Mutating a minibinder against 3-hydroxyisobutyryl-CoA hydrolase

The target is 3-hydroxyisobutyryl-CoA hydrolase, an enzyme of valine breakdown, and the sequence used here may be only one domain of it. The site is mostly helical, with a few flanking loops, and mixes hydrophobic and polar side chains. All structures and changes in binding described here come from computation, not from measurement.

Target sequence: MVINKMSPTSLKITLRQLMEGSSKTLQEVLTMEYRLSQGCMRGHDFHEGVRAVLIDKDQSPKWKPADLKEVTDEDLNNYFKSLGNNDLKF

Starting binder, 90 residues: ESAKEKFKRYFGEEVAEEFEREFVERFGEKGKEFLENLSFVEYARAYIAFLLIKKFGYDEVAKLDEAVYEQGAESDFFRFLHRFLRFLRR

Predicted starting complex, target first:
């Protein structure tokens, strides 16, 4: 894993996923994976990564936020929270 | 118990039959072969990947995969997604 290439938000998401996943049932892990994949598809940093790597090819993504200290718990919670009726169905 | 039978227990018979039918329709016999060789967890992840493709389109999911792969930030789901997309080619 190349930490310098990850956005601050993606790094904190990955760490939280590892910490929480160790104690979850399989259904809970799959639910978490689904929620995160939806969030990634819609997030600023995903689109910026696509821009920097695939479109403009400048390899200089401008992450939001740019600093680990600026990633709040509220920001992370939005990636992990229930999607309501749009959650993975069991 | 096979991966397919366990998938039916977790997600329901109607979902399982519709998933396999639609997946094979989209990816042909190669898709059927792919599903037959999966563990249960991989089968569930294939279903999640297929839901992403149905919602966002194959090309957008492939962009997500490449961006995640280039950043080196991987979860079990995204490692599976990369394998999934490489096997099914498009």
């Amino acid at each position: 894993m190349v930490i310098n290439k990850m956005s601050p938000t993606s790094l904190k998401i990955t760490l939280r996923q590892l910490m929480e996943g160790s104690s979850k049932t399989l259904q809970e892990v799959l639910t978490m994976e689904y929620r995160l994949s939806q969030g990634c598809m819609r997030g600023h940093d995903f689109h910026e990564g696509v821009r920097a790597v695939l479109i403009d090819k400048d390899q200089s993504p401008k992450w939001k936020p740019a600093d680990l200290k600026e990633v709040t718990d509220e920001d992370l919670n939005n990636y992990f929270k229930s999607l309501g009726n749009n959650d993975l169905k069991f | 118990e096979s991966a397919k039978e366990k998938f039916k227990r977790y997600f329901g018979e109607e979902v399982a039959e519709e998933f396999e039918r639609e997946f094979v329709e989209r990816f042909g016999e190669k898709g059927k072969e792919f599903l037959e060789n999966l563990s249960f967890v991989e089968y569930a992840r294939a279903y999640i990947a297929f839901l992403l493709i149905k919602k966002f389109g194959y090309d957008e999911v492939a962009k997500l995969d490449e961006a995640v792969y280039e950043q080196g930030a991987e979860s079990d789901f995204f490692r599976f997604l990369h394998r999934f997309l490489r096997f099914l080619r498009r």

The starting binder cannot be placed confidently on the target. Each candidate is made from the baseline, the best design so far, and compared with it. All mutations are in the binder.

The first candidate, A73L, is a far better predicted binder. It adopts a confident pose, with Leu73, in a binder loop, resting against the target's Thr14. Leucine reaches farther than alanine and probably gives the loop a hydrophobic foothold. This candidate becomes the baseline.

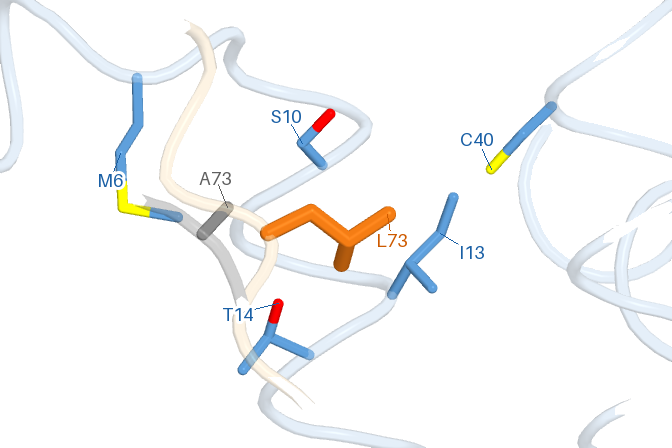
A73L beside the target's Ser10, Ile13 and Thr14, with the old side chain gray, the new one orange and target residues blue. Dashes in these pictures mark polar contacts in a single prediction; the text follows the consensus of the predictions, so the two can differ.

Together, F11M and K63M are predicted to weaken binding greatly. In the baseline, Phe11 in helix 1 lies against the target's Leu88 and Phe90, and Lys63 in helix 5 against its Val50 and Leu54. The candidate has no reliable pose. Losing the aromatic ring or the charge could be responsible, and the pair cannot tell us which.

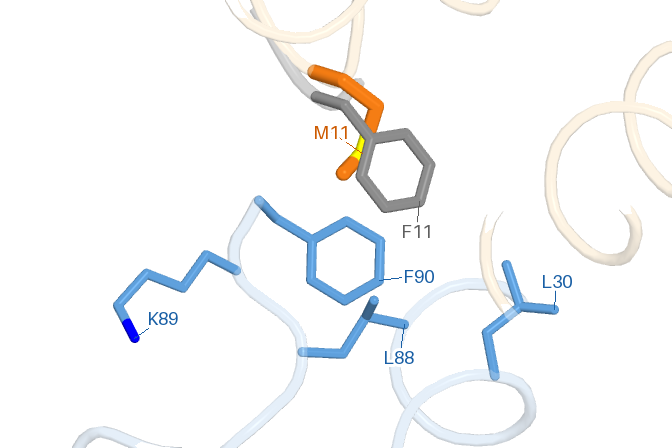
F11M near the target's Leu30, Leu88 and Phe90.

With E66K and S75K, predicted affinity is much lower. Glu66 in helix 5 had contacted the target's Leu54, while Ser75 in the loop only grazed its Gln17. The binder's placement is now uncertain. Both mutations add positive charge, but the old contacts do not show why that would matter.

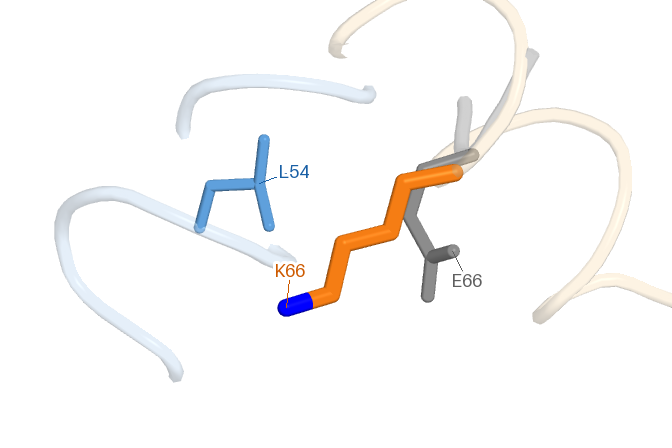
E66K beside the target's Leu54.

Q71M is predicted to improve binding greatly. Gln71 in helix 5 hydrogen-bonds to the target's Ser10 and the backbone of its Asp45, and touches its Trp63. Met71 gives up those side-chain bonds but fits against Ser7, Ser10, Asp45 and Trp63, and forms a main-chain hydrogen bond with Ser7. Nearby, the binder's Glu70 reaches Trp63, and the backbone of its Glu74 bonds to the target's Thr14 and Gln17. A flexible nonpolar side chain seems to seat this whole stretch better. The baseline now carries A73L and Q71M.

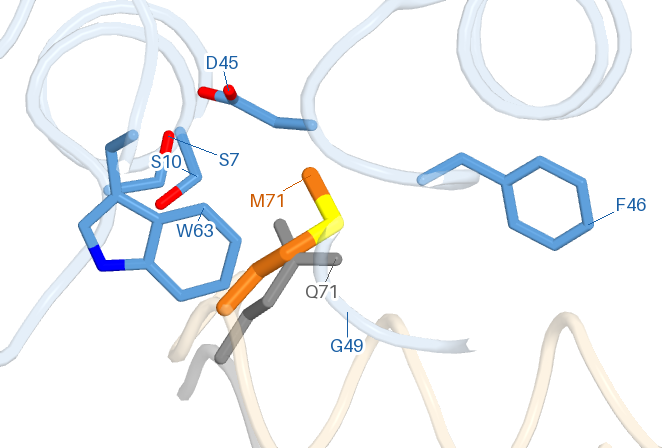
Q71M among the target's Ser7, Ser10, Asp45 and Trp63.

The candidate L73D is a much poorer predicted binder. Leu73 by now lies against the target's Ser10 and Ile13, whereas Asp73 only brushes its Met6, and the binder's Met71 loses its main-chain bond to Ser7. A carboxylate is costly to strip of water, so, like the result with alanine, this suggests that the position needs hydrophobic bulk.

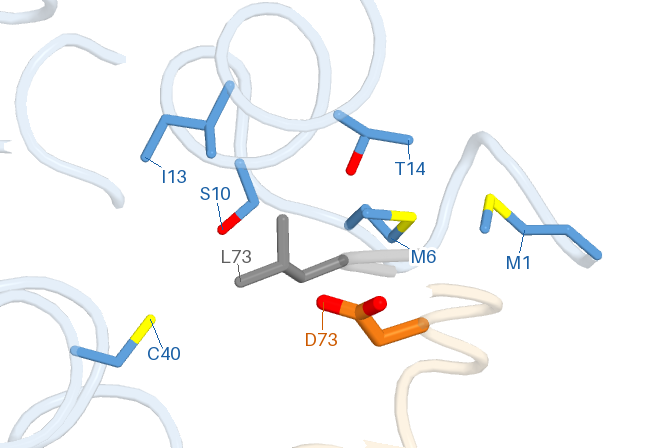
L73D near the target's Met6, Ser10 and Ile13.

Combining M71N with S75K is predicted to impair binding severely. No dependable pose remains. Short, polar asparagine is unlikely to fill the space Met71 occupied by the target's Ser7 and Trp63. However, S75K has now appeared in two candidates that lose their pose, so it may share the blame.

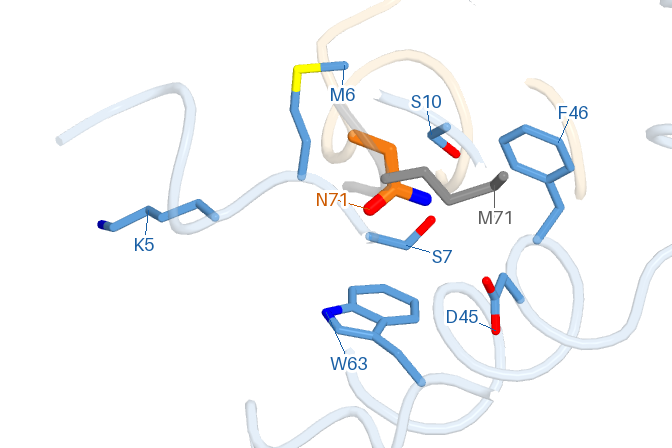
M71N among the target's Ser7, Ser10, Asp45 and Trp63.

Predicted affinity is lower with L52I and F77Y. In helix 4, Ile52 extends leucine's contact with the target's Ser37 to Tyr34 and Gln38. In helix 6, Tyr77 stays against the target's Glu33 and adds a hydrogen bond to Ser37. Yet the binder's Phe78 leaves Ser37, its Glu70 leaves Trp63, and its Glu74 loses the bond to Gln17. Local gains may come at the expense of the wider fit.

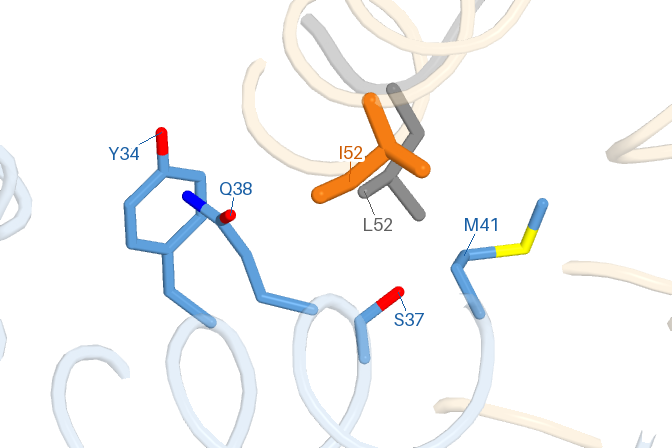
L52I beside the target's Tyr34, Ser37 and Gln38.

F56L also gives a poorer predicted binder. Phe56 in helix 4 spans the target's Gln38 and Met41, while leucine reaches only Met41. The flat ring apparently covers this patch better than a smaller, branched side chain.

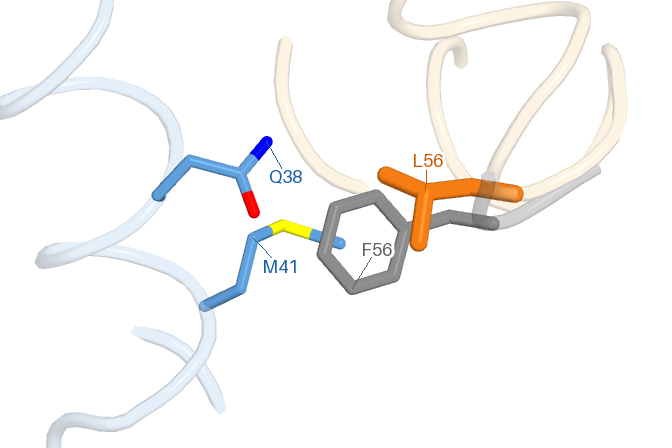
F56L beside the target's Gln38 and Met41.

The pair L51N and E74A is predicted to weaken binding sharply. Asn51 in helix 4 touches the target's Tyr34, which Leu51 only skimmed. Ala74, however, has no lasting contact, where Glu74 lay against the target's Thr14 and made backbone bonds to Thr14 and Gln17. The binder's Phe11 also leaves the target's Leu88. Alanine has the same backbone atoms, so the loop has probably shifted, through either mutation or both.

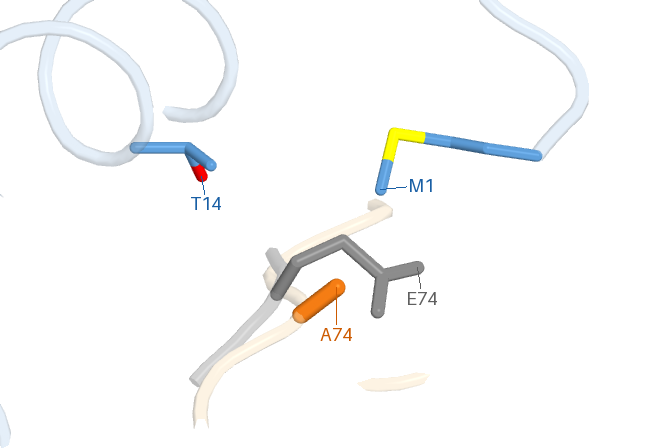
E74A near the target's Met1 and Thr14.

K63R leaves predicted affinity essentially unchanged. Arginine lies along the target's Phe46, Val50 and Leu54, just as lysine does. Both offer a long hydrocarbon stem with a charged tip, which may make them interchangeable here. The baseline keeps lysine.

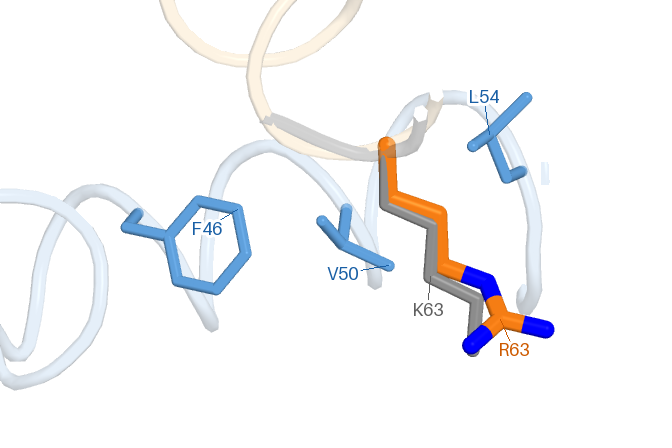
K63R beside the target's Phe46, Val50 and Leu54.

I48V with L81M is predicted to strengthen binding. Val48 in helix 4 keeps isoleucine's contacts with the target's Leu30, Tyr34 and Leu88, and residue 81 in helix 6 has no consistent target contact before or after. The binder's Leu64 gains the target's Ser37, while its Tyr47 leaves Leu88. The helices may settle slightly differently, though neither mutation can be credited alone. Both join the baseline.

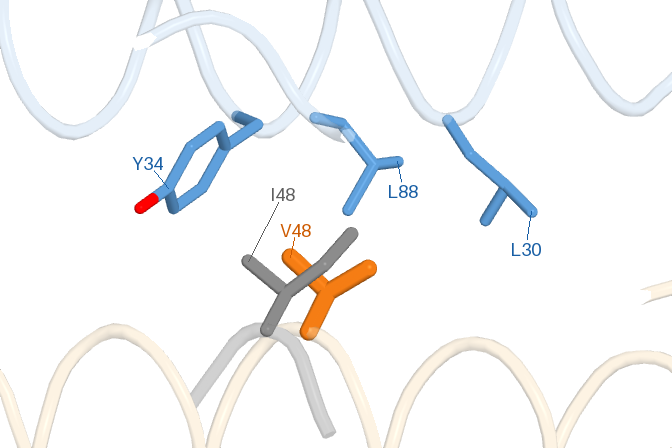
I48V among the target's Leu30, Tyr34 and Leu88.

A candidate carrying Y10L and L52F is a far poorer predicted binder. Tyr10 in helix 1 had touched the target's Gln27, and Leu52 its Tyr34 and Ser37. The complex can no longer be modelled with confidence. A rigid ring at 52 may crowd the target's helix, although the change at 10 could contribute.

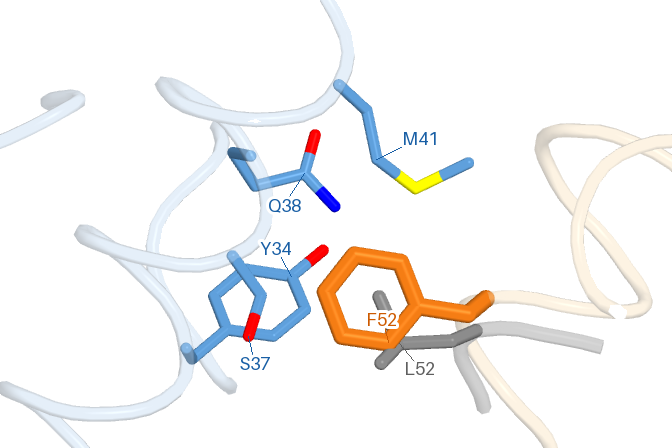
L52F beside the target's Tyr34, Ser37 and Gln38.

With V15L and A49I, predicted affinity is about the same. Leu15 in helix 2 newly reaches the target's Phe90, while residue 49 still makes no persistent contact. The binder's Phe11 and Leu52 gain contacts, but its Glu74 loses the bond to the target's Thr14. These changes may cancel, and neither mutation is kept.

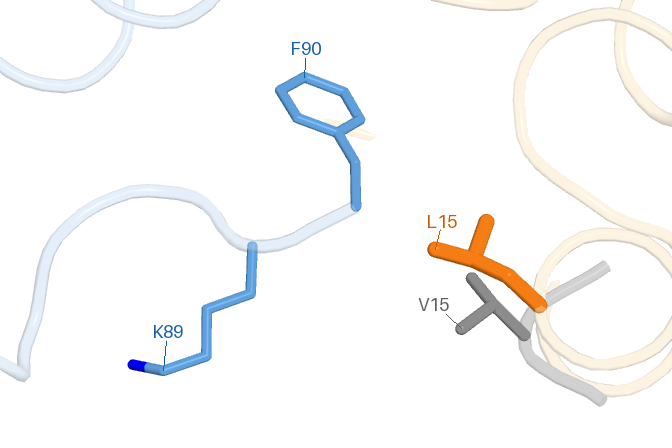
V15L near the target's Lys89 and Phe90.

Y10E and E74K together make little difference to predicted binding. Glu10 retains only a faint contact with the target's Gln27, and Lys74 preserves both backbone bonds to its Thr14 and Gln17. Since a charge reversal is tolerated, position 74 seems to act through its backbone, perhaps helped by a long side chain. The baseline stands.

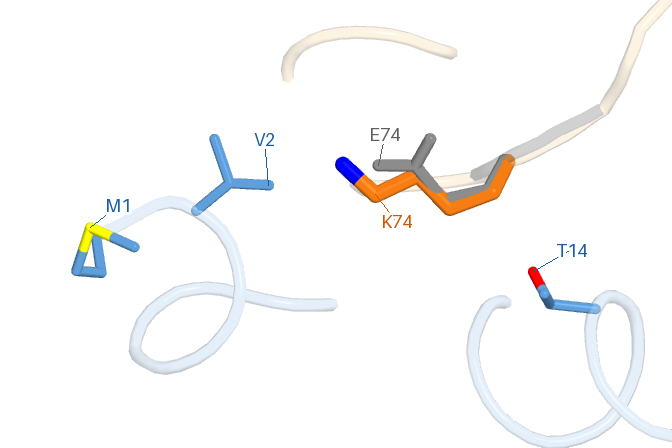
E74K near the target's Met1, Val2 and Thr14.

F56W with G72T is predicted to impair binding greatly. Trp56 keeps the target's Met41 but loses Gln38, as leucine did. In the loop, Thr72 presses on the target's Met6, which glycine had scarcely met, and the binder's Leu64 loses Ser37. The larger ring may fit badly, or threonine may deny the loop a conformation open to glycine.

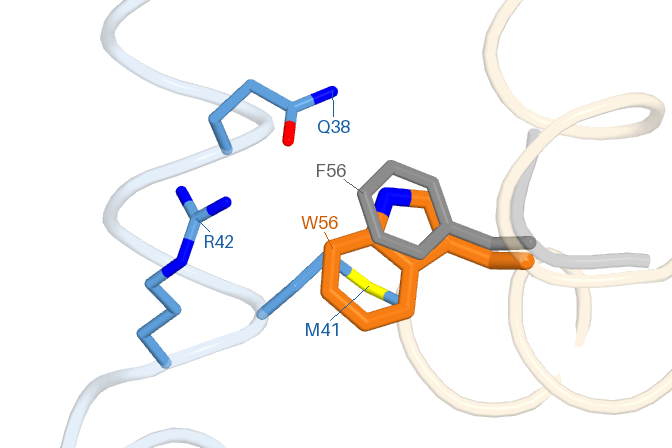
F56W beside the target's Gln38, Met41 and Arg42.

Predicted affinity is far lower with L64I. Leu64 in helix 5 nestles among the target's Ser37, Met41 and Phe46, and with isoleucine there is no confident placement. The two are isomers, so shape is the likely cause: isoleucine branches next to the backbone, which alters its reach and suits a helix less well.

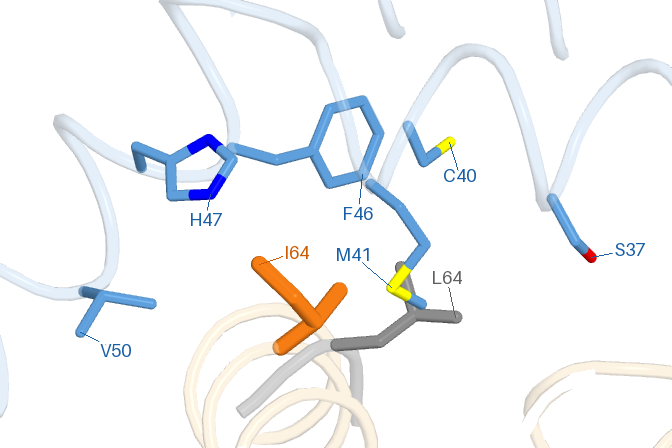
L64I among the target's Ser37, Met41 and Phe46.

E14K has no appreciable effect on predicted binding. Neither side chain at this helix 2 position makes lasting contact with the target, which probably explains the indifference to charge. The mutation is set aside.

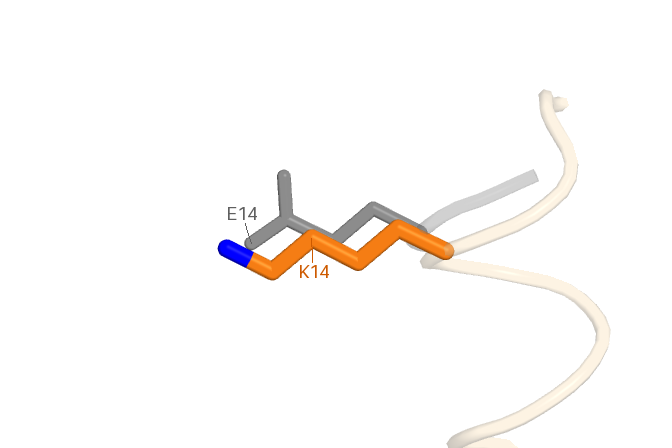
E14K, with no target residue close enough to be drawn.

The candidate E60V is about as good a predicted binder as the baseline. Glu60 in helix 5 skims the target's Met41 and Phe46, and valine sits more firmly against Met41. That contact seems too peripheral to matter, and Glu60 stays.

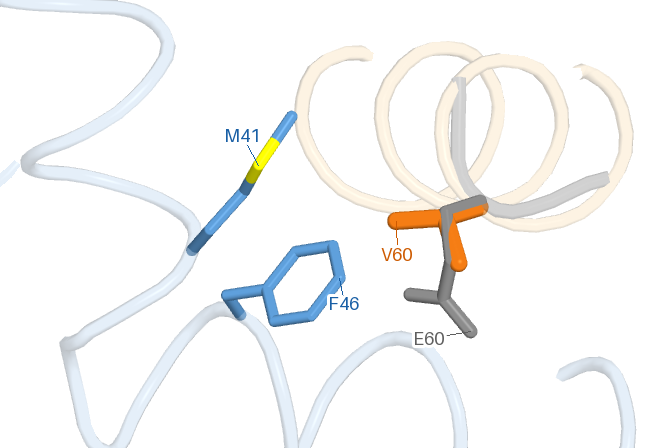
E60V near the target's Met41 and Phe46.

E60R with Y69F likewise leaves predicted affinity much as it was. Arg60 lies against the target's Met41 and hydrogen-bonds to its backbone, but the binder's Lys55 loses its bond to the target's Gln38, perhaps an even trade. Residue 69 in helix 5 has no steady contact in either form. Neither mutation is adopted.

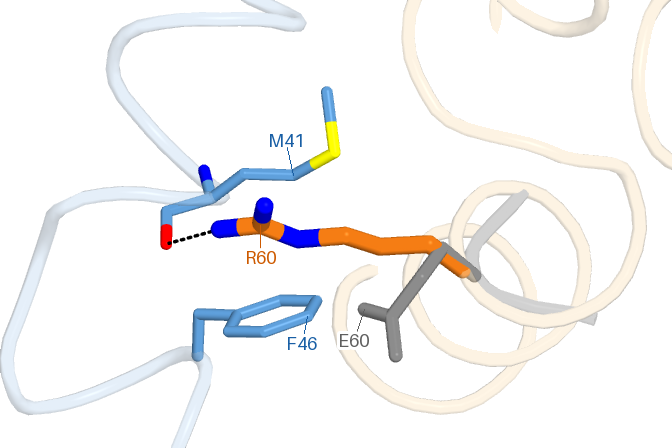
E60R near the target's Met41 and Phe46.

The best design overall carries I48V, Q71M, A73L and L81M. It has a confidently modelled interface and is a far better predicted binder than the starting design.

Final sequence: ESAKEKFKRYFGEEVAEEFEREFVERFGEKGKEFLENLSFVEYARAYVAFLLIKKFGYDEVAKLDEAVYEMGLESDFFRFMHRFLRFLRR

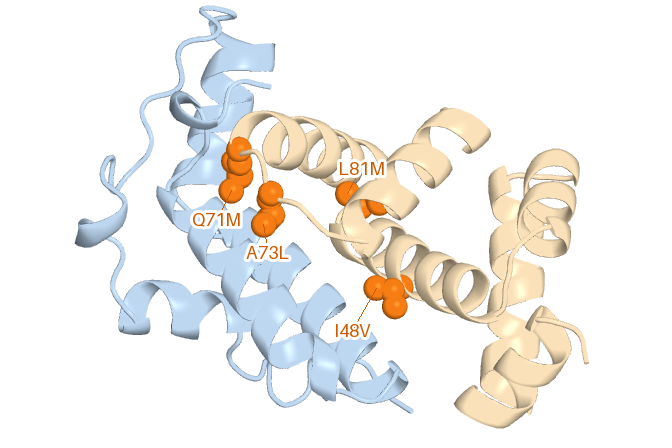
The final complex, with the target pale blue, the binder pale orange and the side chains that differ from the start as orange spheres.

For this target, the predictions favor well-fitted nonpolar side chains, with the clearest evidence at four binder positions. Met71 lies by the target's Ser7 and Trp63, Leu73 against Ser10 and Ile13, Leu64 among Ser37, Met41 and Phe46, and Phe56 across Gln38 and Met41. Around these, the binder's Phe11, Val48 and Leu52 cover the target's Leu30, Tyr34 and Phe90, and a long lysine or arginine at 63 lies over Phe46 and Val50. Polar support comes from the backbone at 71 and 74, a salt bridge from the binder's Arg45 to the target's Glu33, and a hydrogen bond from its Lys55 to the target's Gln38.

The predictions disfavor alanine or aspartate at 73, glutamine at 71, isoleucine at 64 and leucine at 56. Replacing Leu52 or Gly72, shortening Glu74 and placing lysine at 75 also call for caution, though these were tested only in pairs. Positions 14 and 60 appear tolerant, and an added contact at the rim is not by itself enough to raise predicted affinity.